Researcher: The target is an EfeO-type cupredoxin-like domain-containing protein from Azospirillum, possibly just one domain of it.

Target sequence: MMSERGFAVGAAVLALWVGTAWAAEVVVEQQNKAFTPPSVTAQVGDTLTFTNGDLYTHNMFSGTLGHEFNLGGQNPGEKKSIRLTKAGTFEVECQIHPRMHLTVTVK

Starting antibody Fv, numbered sequentially along each chain (H: heavy, L: light): VH: EVQLVQSGAEVKKPGESLKISCRGSGYSFTKYFVGWVRQMPGKGLEWMGIIYPAYSEARYSPSFQGQVTISADKSINTAYLQWSSLKASDTAMYYCARVDIDYDNFYLYSDYWGQGTLVTVSS VL: DIQMTQSPSSLSASVGDRVTITCRASQSIKSYLNWYQQKPGKTPKLLIYAASKLQSGVPSRFSGSGSGTDFTLTISSLQPEDFATYYCQQDFIPTKYSFGQGTKVEIK

Predicted starting complex, target first:
Amino acid sequence: MMSERGFAVGAAVLALWVGTAWAAEVVVEQQNKAFTPPSVTAQVGDTLTFTNGDLYTHNMFSGTLGHEFNLGGQNPGEKKSIRLTKAGTFEVECQIHPRMHLTVTVK
Amino acid sequence: EVQLVQSGAEVKKPGESLKISCRGSGYSFTKYFVGWVRQMPGKGLEWMGIIYPAYSEARYSPSFQGQVTISADKSINTAYLQWSSLKASDTAMYYCARVDIDYDNFYLYSDYWGQGTLVTVSS
Amino acid sequence: DIQMTQSPSSLSASVGDRVTITCRASQSIKSYLNWYQQKPGKTPKLLIYAASKLQSGVPSRFSGSGSGTDFTLTISSLQPEDFATYYCQQDFIPTKYSFGQGTKVEIK
């Protein structure tokens, strides 16, 4: 008869894991030179993930003060992510397509 | 031979409108972007904006948004920079440049430049 | 905003000297850094793109290095035609201030 009492040791290890369970992933798709959805709300600690549903490479950057980044090129079907570490509202844009515009609100 | 040829020097008064041109030749005009750069007398280079002529879509440096209009006519391989009402502070050399893109990384670099158009705005 | 600071603002050098010009970004721009040369009264010319890639037709005495915040343009043996103003330019985020203020290289 296999003892079920070995599980008590595993329970103590699981308590150390609790801090990582609350990060969410917010997904934004790029299609037809547009972000879908065009705005999102997230929490500090969440991951913002971009997917590329077009047949060409996209670029994502933010020039918003305090929230500056550039993710370079994103090939068709590729995922790129950033960790949201600072509360506030920022804009994500393409360096060359002015109508590609996403508003991100981090609480 | 890749060339960008700009329209000639302009002397204008404050309040006048102006449209200067940049004609590309020796390459596929709609496969590249055109950037505009200002250089005020005795000063450095300032990025103004970029246009993709295939779609006639311009993106501006924030400081120049609403101050100028960047446009293109792909049927004649020409990009334009225009003001509706010039100010004395618009006195500068204006360069156009062909902007190439490494689409794998989105590196943007201005590999060929026009000769410049000197715009002088004085009363 | 990303600030680009070149150092020095000017320098005097002799033909044959090794010249080093630095460019610092106020935050990481990865390798999104270009170098241009502008001779007096002339149009700017691309030398280096993507921090270290030499543009076609540019002499091999020019080289670029760096990533993140600190970048260097090196002229291994200065020639008479190299007396010019040199500009770095970041292409990470498009702004009016994408260019450094310039470094003027003058004859000693």
């Amino acid at each position: 008869m296999m003892s079920e009492r070995g599980f008590a040791v595993g329970a103590a290890v699981l308590a150390l894991w609790v801090g990582t369970a609350w990060a969410a992933e917010v997904v934004v798709e790029q299609q037809n030179k547009a972000f879908t959805p065009p705005s999102v709300t997230a929490q500090v600690g969440d991951t913002l993930t971009f997917t590329n549903g077009d047949l060409y490479t996209h670029n994502m950057f933010s020039g918003t003060l305090g929230h500056e980044f550039n993710l370079g090129g994103q090939n068709p079907g590729e995922k790129k992510s950033i960790r949201l570490t600072k509360a506030g509202t920022f804009e994500v844009e393409c360096q060359i397509h002015p109508r590609m515009h996403l508003t991100v609100t981090v609480k | 031979e890749v060339q960008l040829v700009q329209s000639g020097a302009e002397v204008k008064k404050p309040g006048e409108s102006l449209k200067i041109s940049c004609r590309g030749s020796g390459y596929s005009f709609t496969k590249y972007f055109v950037g505009w750069v200002r250089q005020m007398p005795g000063k450095g280079l300032e990025w103004m904006g970029i246009i993709y002529p295939a779609y006639s879509e311009a993106r501006y440096s924030p400081s120049f948004q609403g101050q100028v209009t960047i446009s293109a006519d792909k049927s004649i391989n020409t990009a334009y920079l225009q003001w509706s009402s010039l100010k004395a502070s618009d006195t500068a050399m204006y360069y156009c440049a062909r902007v190439d893109i490494d689409y794998d990384n989105f590196y943007l670099y201005s590999d060929y430049w026009g000769q410049g158009t000197l715009v002088t705005v004085s009363s | 905003d990303i600030q680009m600071t070149q150092s020095p603002s000017s320098l005097s050098a002799s033909v044959g000297d090794r010249v080093t010009i630095t460019c610092r970004a106020s935050q990481s721009i990865k390798s999104y850094l270009n170098w241009y040369q502008q001779k007096p009264g002339k149009t700017p010319k691309l030398l280096i793109y993507a921090a270290s890639k030499l543009q076609s037709g540019v002499p091999s005495r020019f080289s670029g290095s760096g990533s993140g915040t600190d970048f260097t343009l090196t002229i291994s043996s200065l020639q008479p035609e190299d007396f010019a103003t040199y500009y770095c330019q970041q292409d990470f985020i498009p702004t009016k201030y994408s260019f450094g203020q310039g470094t003027k290289v003058e004859i000693k």

Modeller: All structures and binding effects here are computational predictions, not experimental measurements.

Researcher: H:L108→Y replaces a CDR-H3 leucine lying against target Q95. Does it sort as a stronger binder, a weaker binder, or no change?

Modeller: Much weaker, by prediction. The variant has no reliable docked arrangement, perhaps because the aromatic ring needs more room than this spot offers.

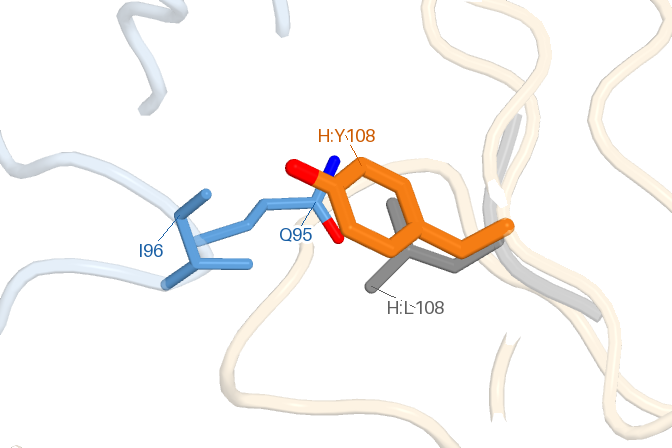
H:L108→Y overlaid on the earlier pose near target Q95 and I96, with the old side chain gray, the new one orange and target residues blue. The close-ups each come from a single predicted structure, whose polar contacts are dashed; the description keeps to bonds found in a majority of the models.

Researcher: H:Y103→Q changes a CDR-H3 tyrosine that grazes target T57 and G73. Tighter or looser than the incumbent, our best design so far?

Modeller: Neither; predicted affinity is about level, so the starting design stays. Glutamine still grazes T57, and a few contacts shift elsewhere. The ring seems to contribute little here.

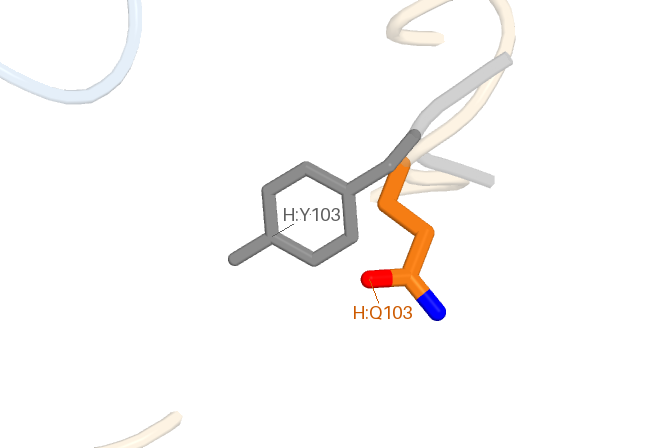
H:Y103→Q, with no target residue close enough to draw.

Researcher: H:I101 in CDR-H3 rests on target I96. Rate H:I101→V: helps, hurts or neutral?

Modeller: Neutral in the prediction, and not kept. Valine, one carbon shorter, loses steady contact with the target, suggesting that this hydrophobic touch is dispensable.

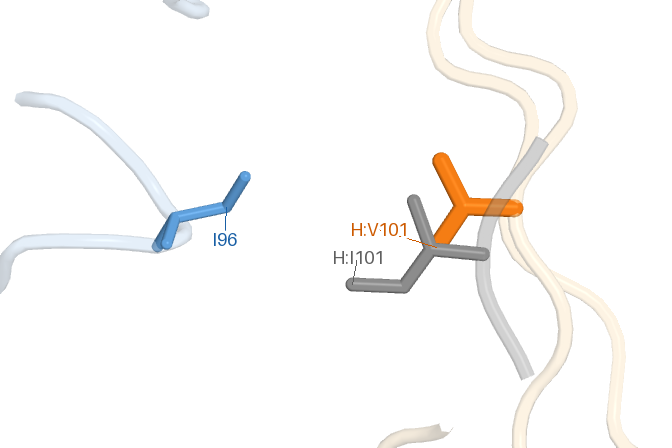
H:I101→V beside target I96.

Researcher: In H:A58→M + L:D91→S, the alanine brushes target P98, and the aspartate brushes target N70 and Q95. Stronger, weaker or unchanged?

Modeller: Predicted binding is essentially unchanged, and the incumbent stays. Methionine finds no lasting contact, while serine only skims N70. Both positions look peripheral, although opposing effects could cancel.

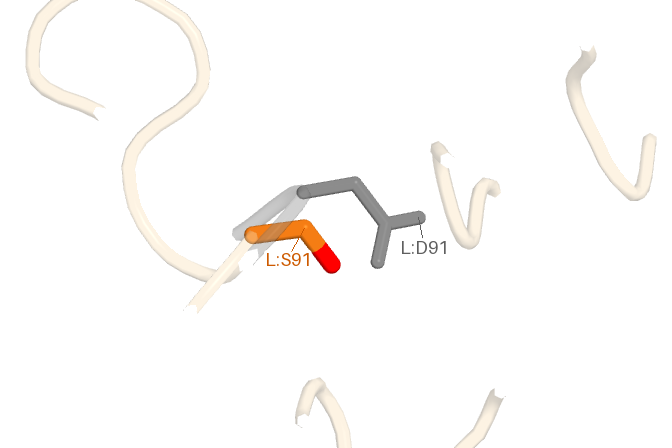
L:D91→S, with no target residue within drawing range.

Researcher: H:F33→W + L:P94→I changes residues that sit against target I96 and F61, respectively. Tighter or looser?

Modeller: Looser, as modelled. The pose moves: tryptophan stays on I96, but L:I94 trades F61 for packing and a backbone hydrogen bond with target Q95. H:F106 loses target T57 and H58. New hydrogen bonds apparently fail to compensate, and either substitution could be responsible.

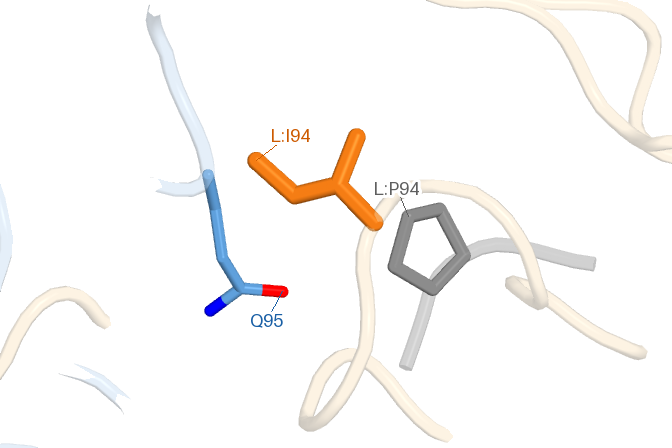
L:P94→I near target Q95, with the old binder overlaid on the variant's pose.

Researcher: H:F33 contacts target I96, while H:R59 lies against target F61, E93 and Q95, forming a salt bridge with E93. How does H:F33→Y + H:R59→I rate?

Modeller: It hurts predicted binding badly, leaving no dependable pose. Isoleucine cannot pair with glutamate, which is a plausible cause, but the tyrosine's added hydroxyl may also matter.

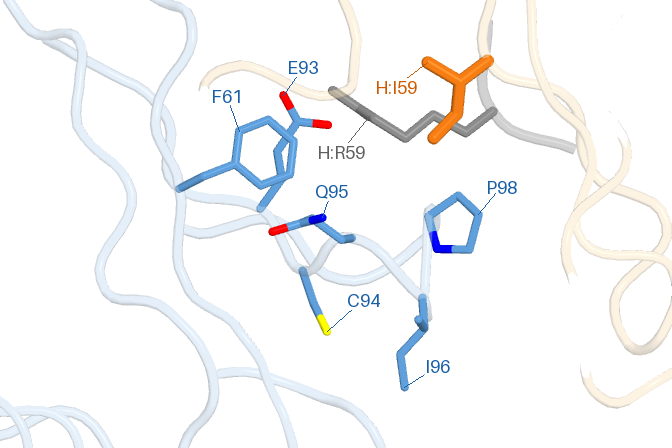
H:R59→I amid target F61, E93, C94, Q95, I96 and P98.

Researcher: H:D104→S alters a CDR-H3 aspartate in marginal contact with target G73. Which bin: stronger, weaker or no change?

Modeller: Stronger in the prediction, and it becomes the incumbent. Serine is just as marginal at G73. H:Y55 gains packing with target P98, H:F106 with target Q95 and L:Y32 with target N70, while L:D1 loses a hydrogen bond. Those same gains accompanied the neutral H:Y103→Q, so they are an incomplete explanation. Shedding a charge with no target partner may help.

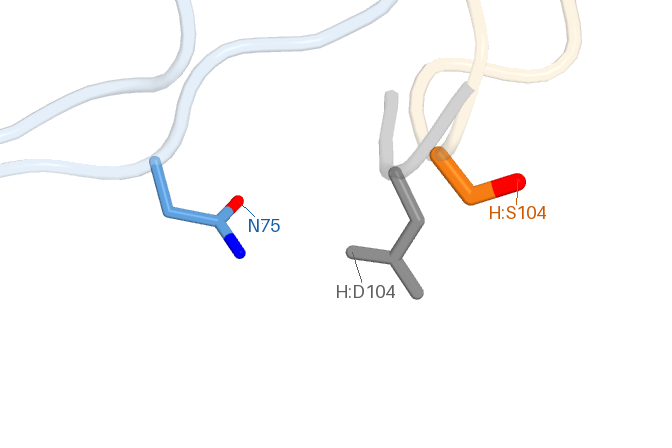
H:D104→S near target N75.

Researcher: In CDR-L3, L:I93 now rests against target E68 and F69, and L:K96 hydrogen-bonds to the backbone of target G63. Is L:I93→S + L:K96→Q tighter or looser?

Modeller: Far looser, by prediction, with no trustworthy pose. Serine offers less nonpolar surface, and glutamine is shorter than lysine and uncharged. Either could undermine the grip on this target loop.

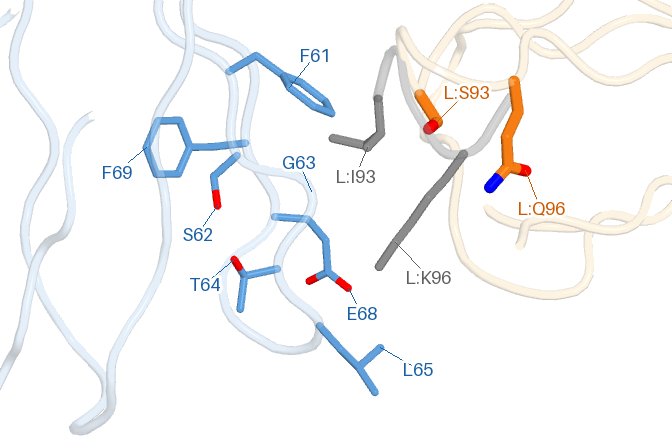
L:I93→S + L:K96→Q alongside target F61 through L65, E68 and F69.

Researcher: L:D91 only just reaches target N70. Does L:D91→G help, hurt or do neither?

Modeller: It is predicted to hurt. Glycine still skims N70, and H:R59 gains packing with target P98, but H:Y55 leaves P98 and L:I93 leaves target F69. Since serine was tolerated in a pair, I suspect glycine makes CDR-L3 too flexible.

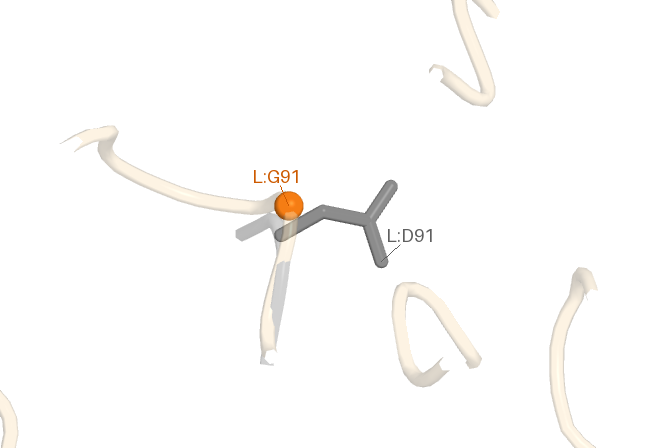
L:D91→G, with no target residue near enough to show.

Researcher: H:R59 makes its salt bridge with target E93 and a hydrogen bond to the backbone of target C94. Where would you sort H:R59→V?

Modeller: Among the much weaker predicted binders. Valine holds no steady contact, and L:I93 slips off target F69. This isolates the arginine, whose reach and positive charge appear central to binding here.

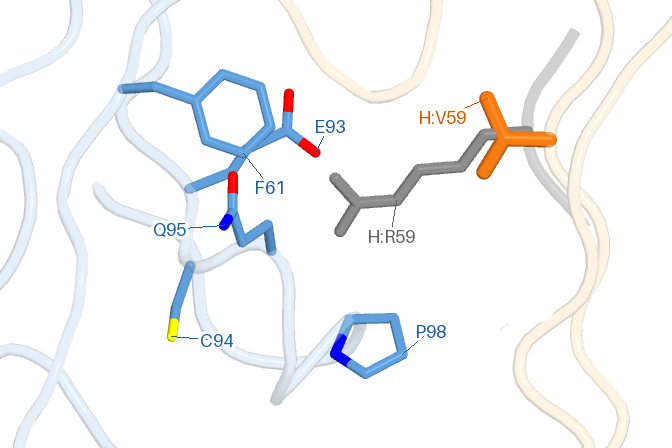
H:R59→V with target F61, E93, C94, Q95 and P98.

Researcher: H:N105 in CDR-H3 lightly touches target G72 and G73. Is H:N105→G tighter or looser than the incumbent?

Modeller: Looser, in the calculation. Glycine keeps the same faint touches, so contacts do not explain it. Extra backbone freedom might unsettle the neighbouring H:F106.

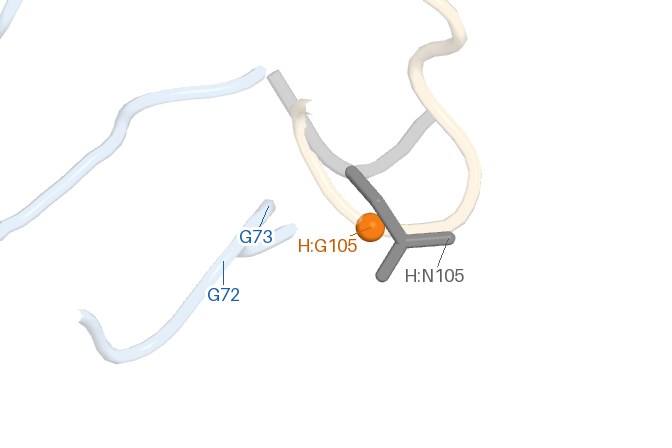
H:N105→G next to target G72 and G73.

Researcher: Rate H:L108→E + L:I93→K. The leucine now just grazes target Q95, and the isoleucine leans on target E68 and F69.

Modeller: It hurts heavily in the prediction, and no convincing complex emerges. Lysine near E68 might sound complementary, but both substitutions put charges in place of hydrophobic side chains, and burying either could be costly. Their effects cannot be separated.

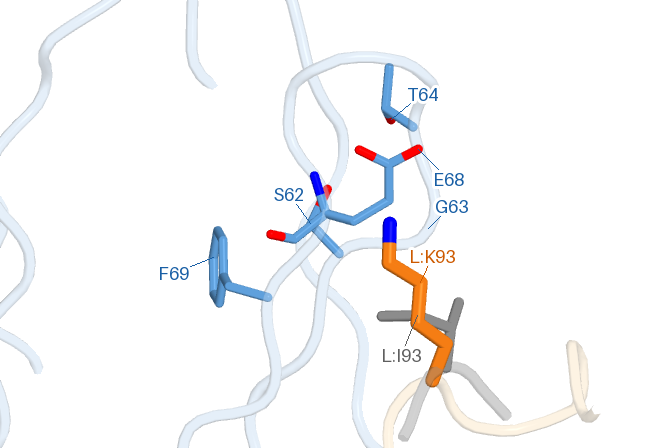
L:I93→K overlaid on the earlier pose near target S62, G63, T64, E68 and F69.

Researcher: L:P94 nestles against target F61 and Q95. Is L:P94→W stronger, weaker or the same?

Modeller: Far weaker, as computed. Tryptophan loses F61 and hardly reaches Q95. Some heavy-chain contacts appear, but the three gained with H:D104→S vanish. Together with the isoleucine variant, this suggests that compact, rigid proline fits the site and shapes the loop.

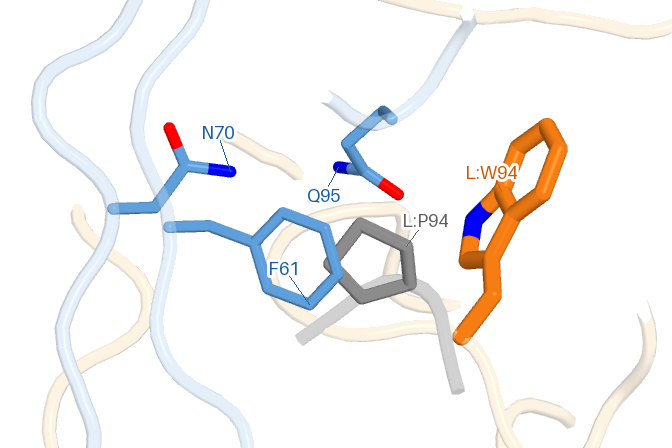
L:P94→W with target F61, N70 and Q95.

Researcher: H:L108→S replaces the leucine at the edge of target Q95. Tighter or looser?

Modeller: Tighter by prediction, making it the new incumbent. Serine itself hardly touches Q95, but CDR-H2 engages further: H:Y52 meets target P98, H:Y55 makes a backbone hydrogen bond with target R99, and H:E57 forms a salt bridge with R99. The H:R59 bond to target C94 and L:I93 packing on target F69 disappear. A small residue may let the heavy chain settle better, consistent with tyrosine's poor showing.

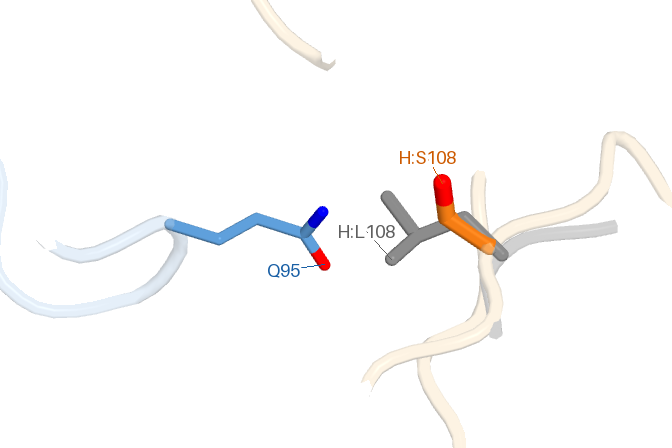
H:L108→S beside target Q95.

Researcher: H:E57 lies on target P98 and pairs with target R99, while H:I101 now contacts target Q95. What is the rating for H:E57→R + H:I101→D?

Modeller: It hurts severely in the model, which finds no credible pose. Arginine would face another positive charge at R99, and aspartate brings charge into a packed spot. Either or both could account for it.

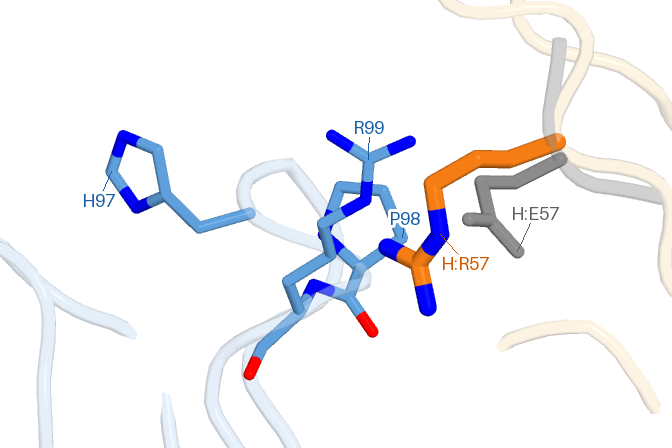
H:E57→R overlaid on the earlier pose near target H97, P98 and R99.

Researcher: H:Y55 sits against target P98 and has that backbone hydrogen bond with R99. Which bin for H:Y55→E?

Modeller: No real change in predicted strength, so tyrosine stays. Glutamate keeps P98 and forms a salt bridge with R99. L:Y97 gains a hydrogen bond to target Q95, but H:R59 loses one to the P98 backbone and L:Y32 leaves target N70. The exchanges seem to balance.

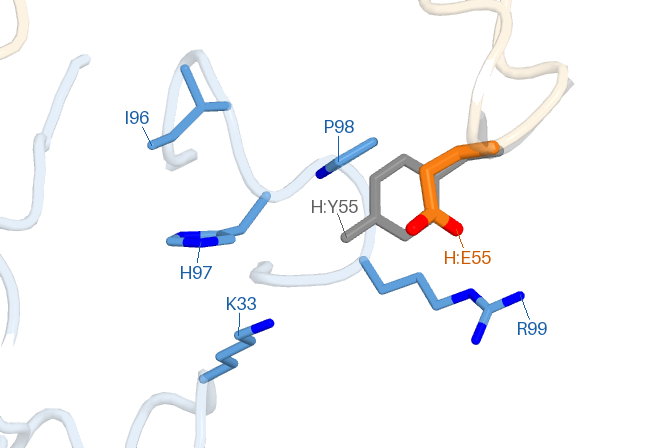
H:Y55→E with target K33, I96, H97, P98 and R99.

Researcher: L:K30 hydrogen-bonds to the backbone of target N70, a residue L:D91 only brushes. Is L:K30→W + L:D91→E tighter or looser?

Modeller: Much looser in the prediction, with no well-defined docking. Tryptophan swaps a flexible hydrogen-bond donor for a bulky ring, and glutamate extends a negative charge farther out. Neither is isolated as the cause.

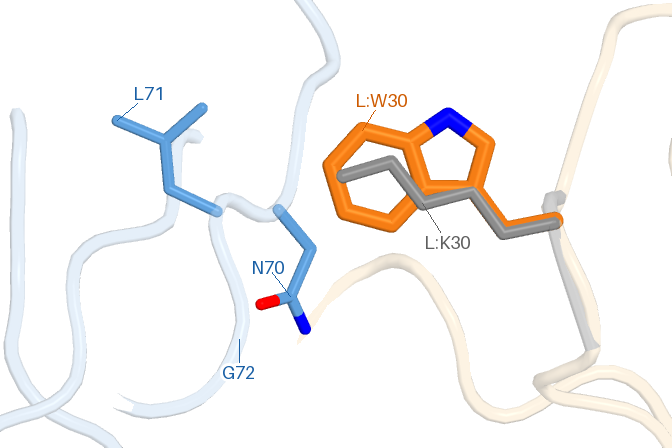
L:K30→W overlaid on the earlier pose near target N70, L71 and G72.

Researcher: H:F33 rests on target I96, and H:N105 skims target G72 and G73. Rate H:F33→R + H:N105→S.

Modeller: It helps predicted binding, and both substitutions are kept. Arginine lies against target Q95 and hydrogen-bonds to it, while H:F106 adds a backbone hydrogen bond with Q95. Serine skims the glycines as before. Better polar pairing around Q95 is a plausible reason, though neither substitution can take the credit alone.

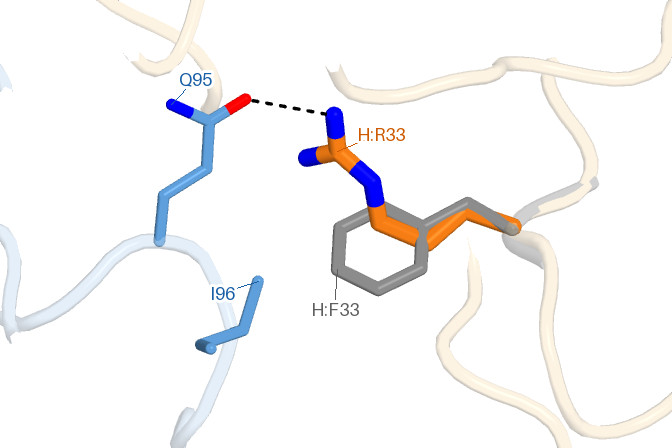
H:F33→R near target Q95 and I96.

Researcher: Which design comes out best overall?

Modeller: That last variant, carrying H:F33→R + H:D104→S + H:N105→S + H:L108→S. It is predicted to bind far better than the start, with a confidently modelled interface.

Final sequence: VH: EVQLVQSGAEVKKPGESLKISCRGSGYSFTKYRVGWVRQMPGKGLEWMGIIYPAYSEARYSPSFQGQVTISADKSINTAYLQWSSLKASDTAMYYCARVDIDYSSFYSYSDYWGQGTLVTVSS VL: DIQMTQSPSSLSASVGDRVTITCRASQSIKSYLNWYQQKPGKTPKLLIYAASKLQSGVPSRFSGSGSGTDFTLTISSLQPEDFATYYCQQDFIPTKYSFGQGTKVEIK

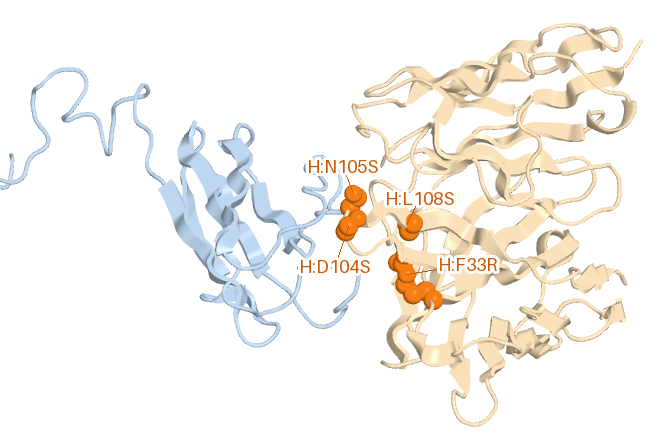
The whole final complex, with the target pale blue, the binder pale orange and side chains differing from the start as orange spheres.

Researcher: What does this target want from a binder?

Modeller: The predictions favor a long, positive side chain at H:R59 to pair with target E93. Target Q95 is a polar hub, hydrogen-bonded by H:R33, H:S108 and the backbones involved in contacts with H:Y52 and H:F106. The aromatic H:F106, never varied, spans target T57 to N59, G72, G73, Q95 and I96. Target P98 and R99 take packing from CDR-H2 and an acidic partner at H:E57.

On the light chain, they favor proline at L:P94 against target F61. L:K30, L:F92, L:I93 and L:K96 hold the target stretch from G63 to N70 through hydrophobic packing and backbone hydrogen bonds, though the evidence for L:K30, L:I93 and L:K96 comes only from paired substitutions and L:F92 is untested.

Serine is favored at H:104 and H:108, even though each change is made where there is little direct contact. The predictions argue against bulky aromatics at H:108 or L:94, short hydrophobic residues at H:59, and glycine at H:105 or L:91. More tentatively, they argue against new charges at H:101 or L:93 and a positive charge at H:57, facing target R99.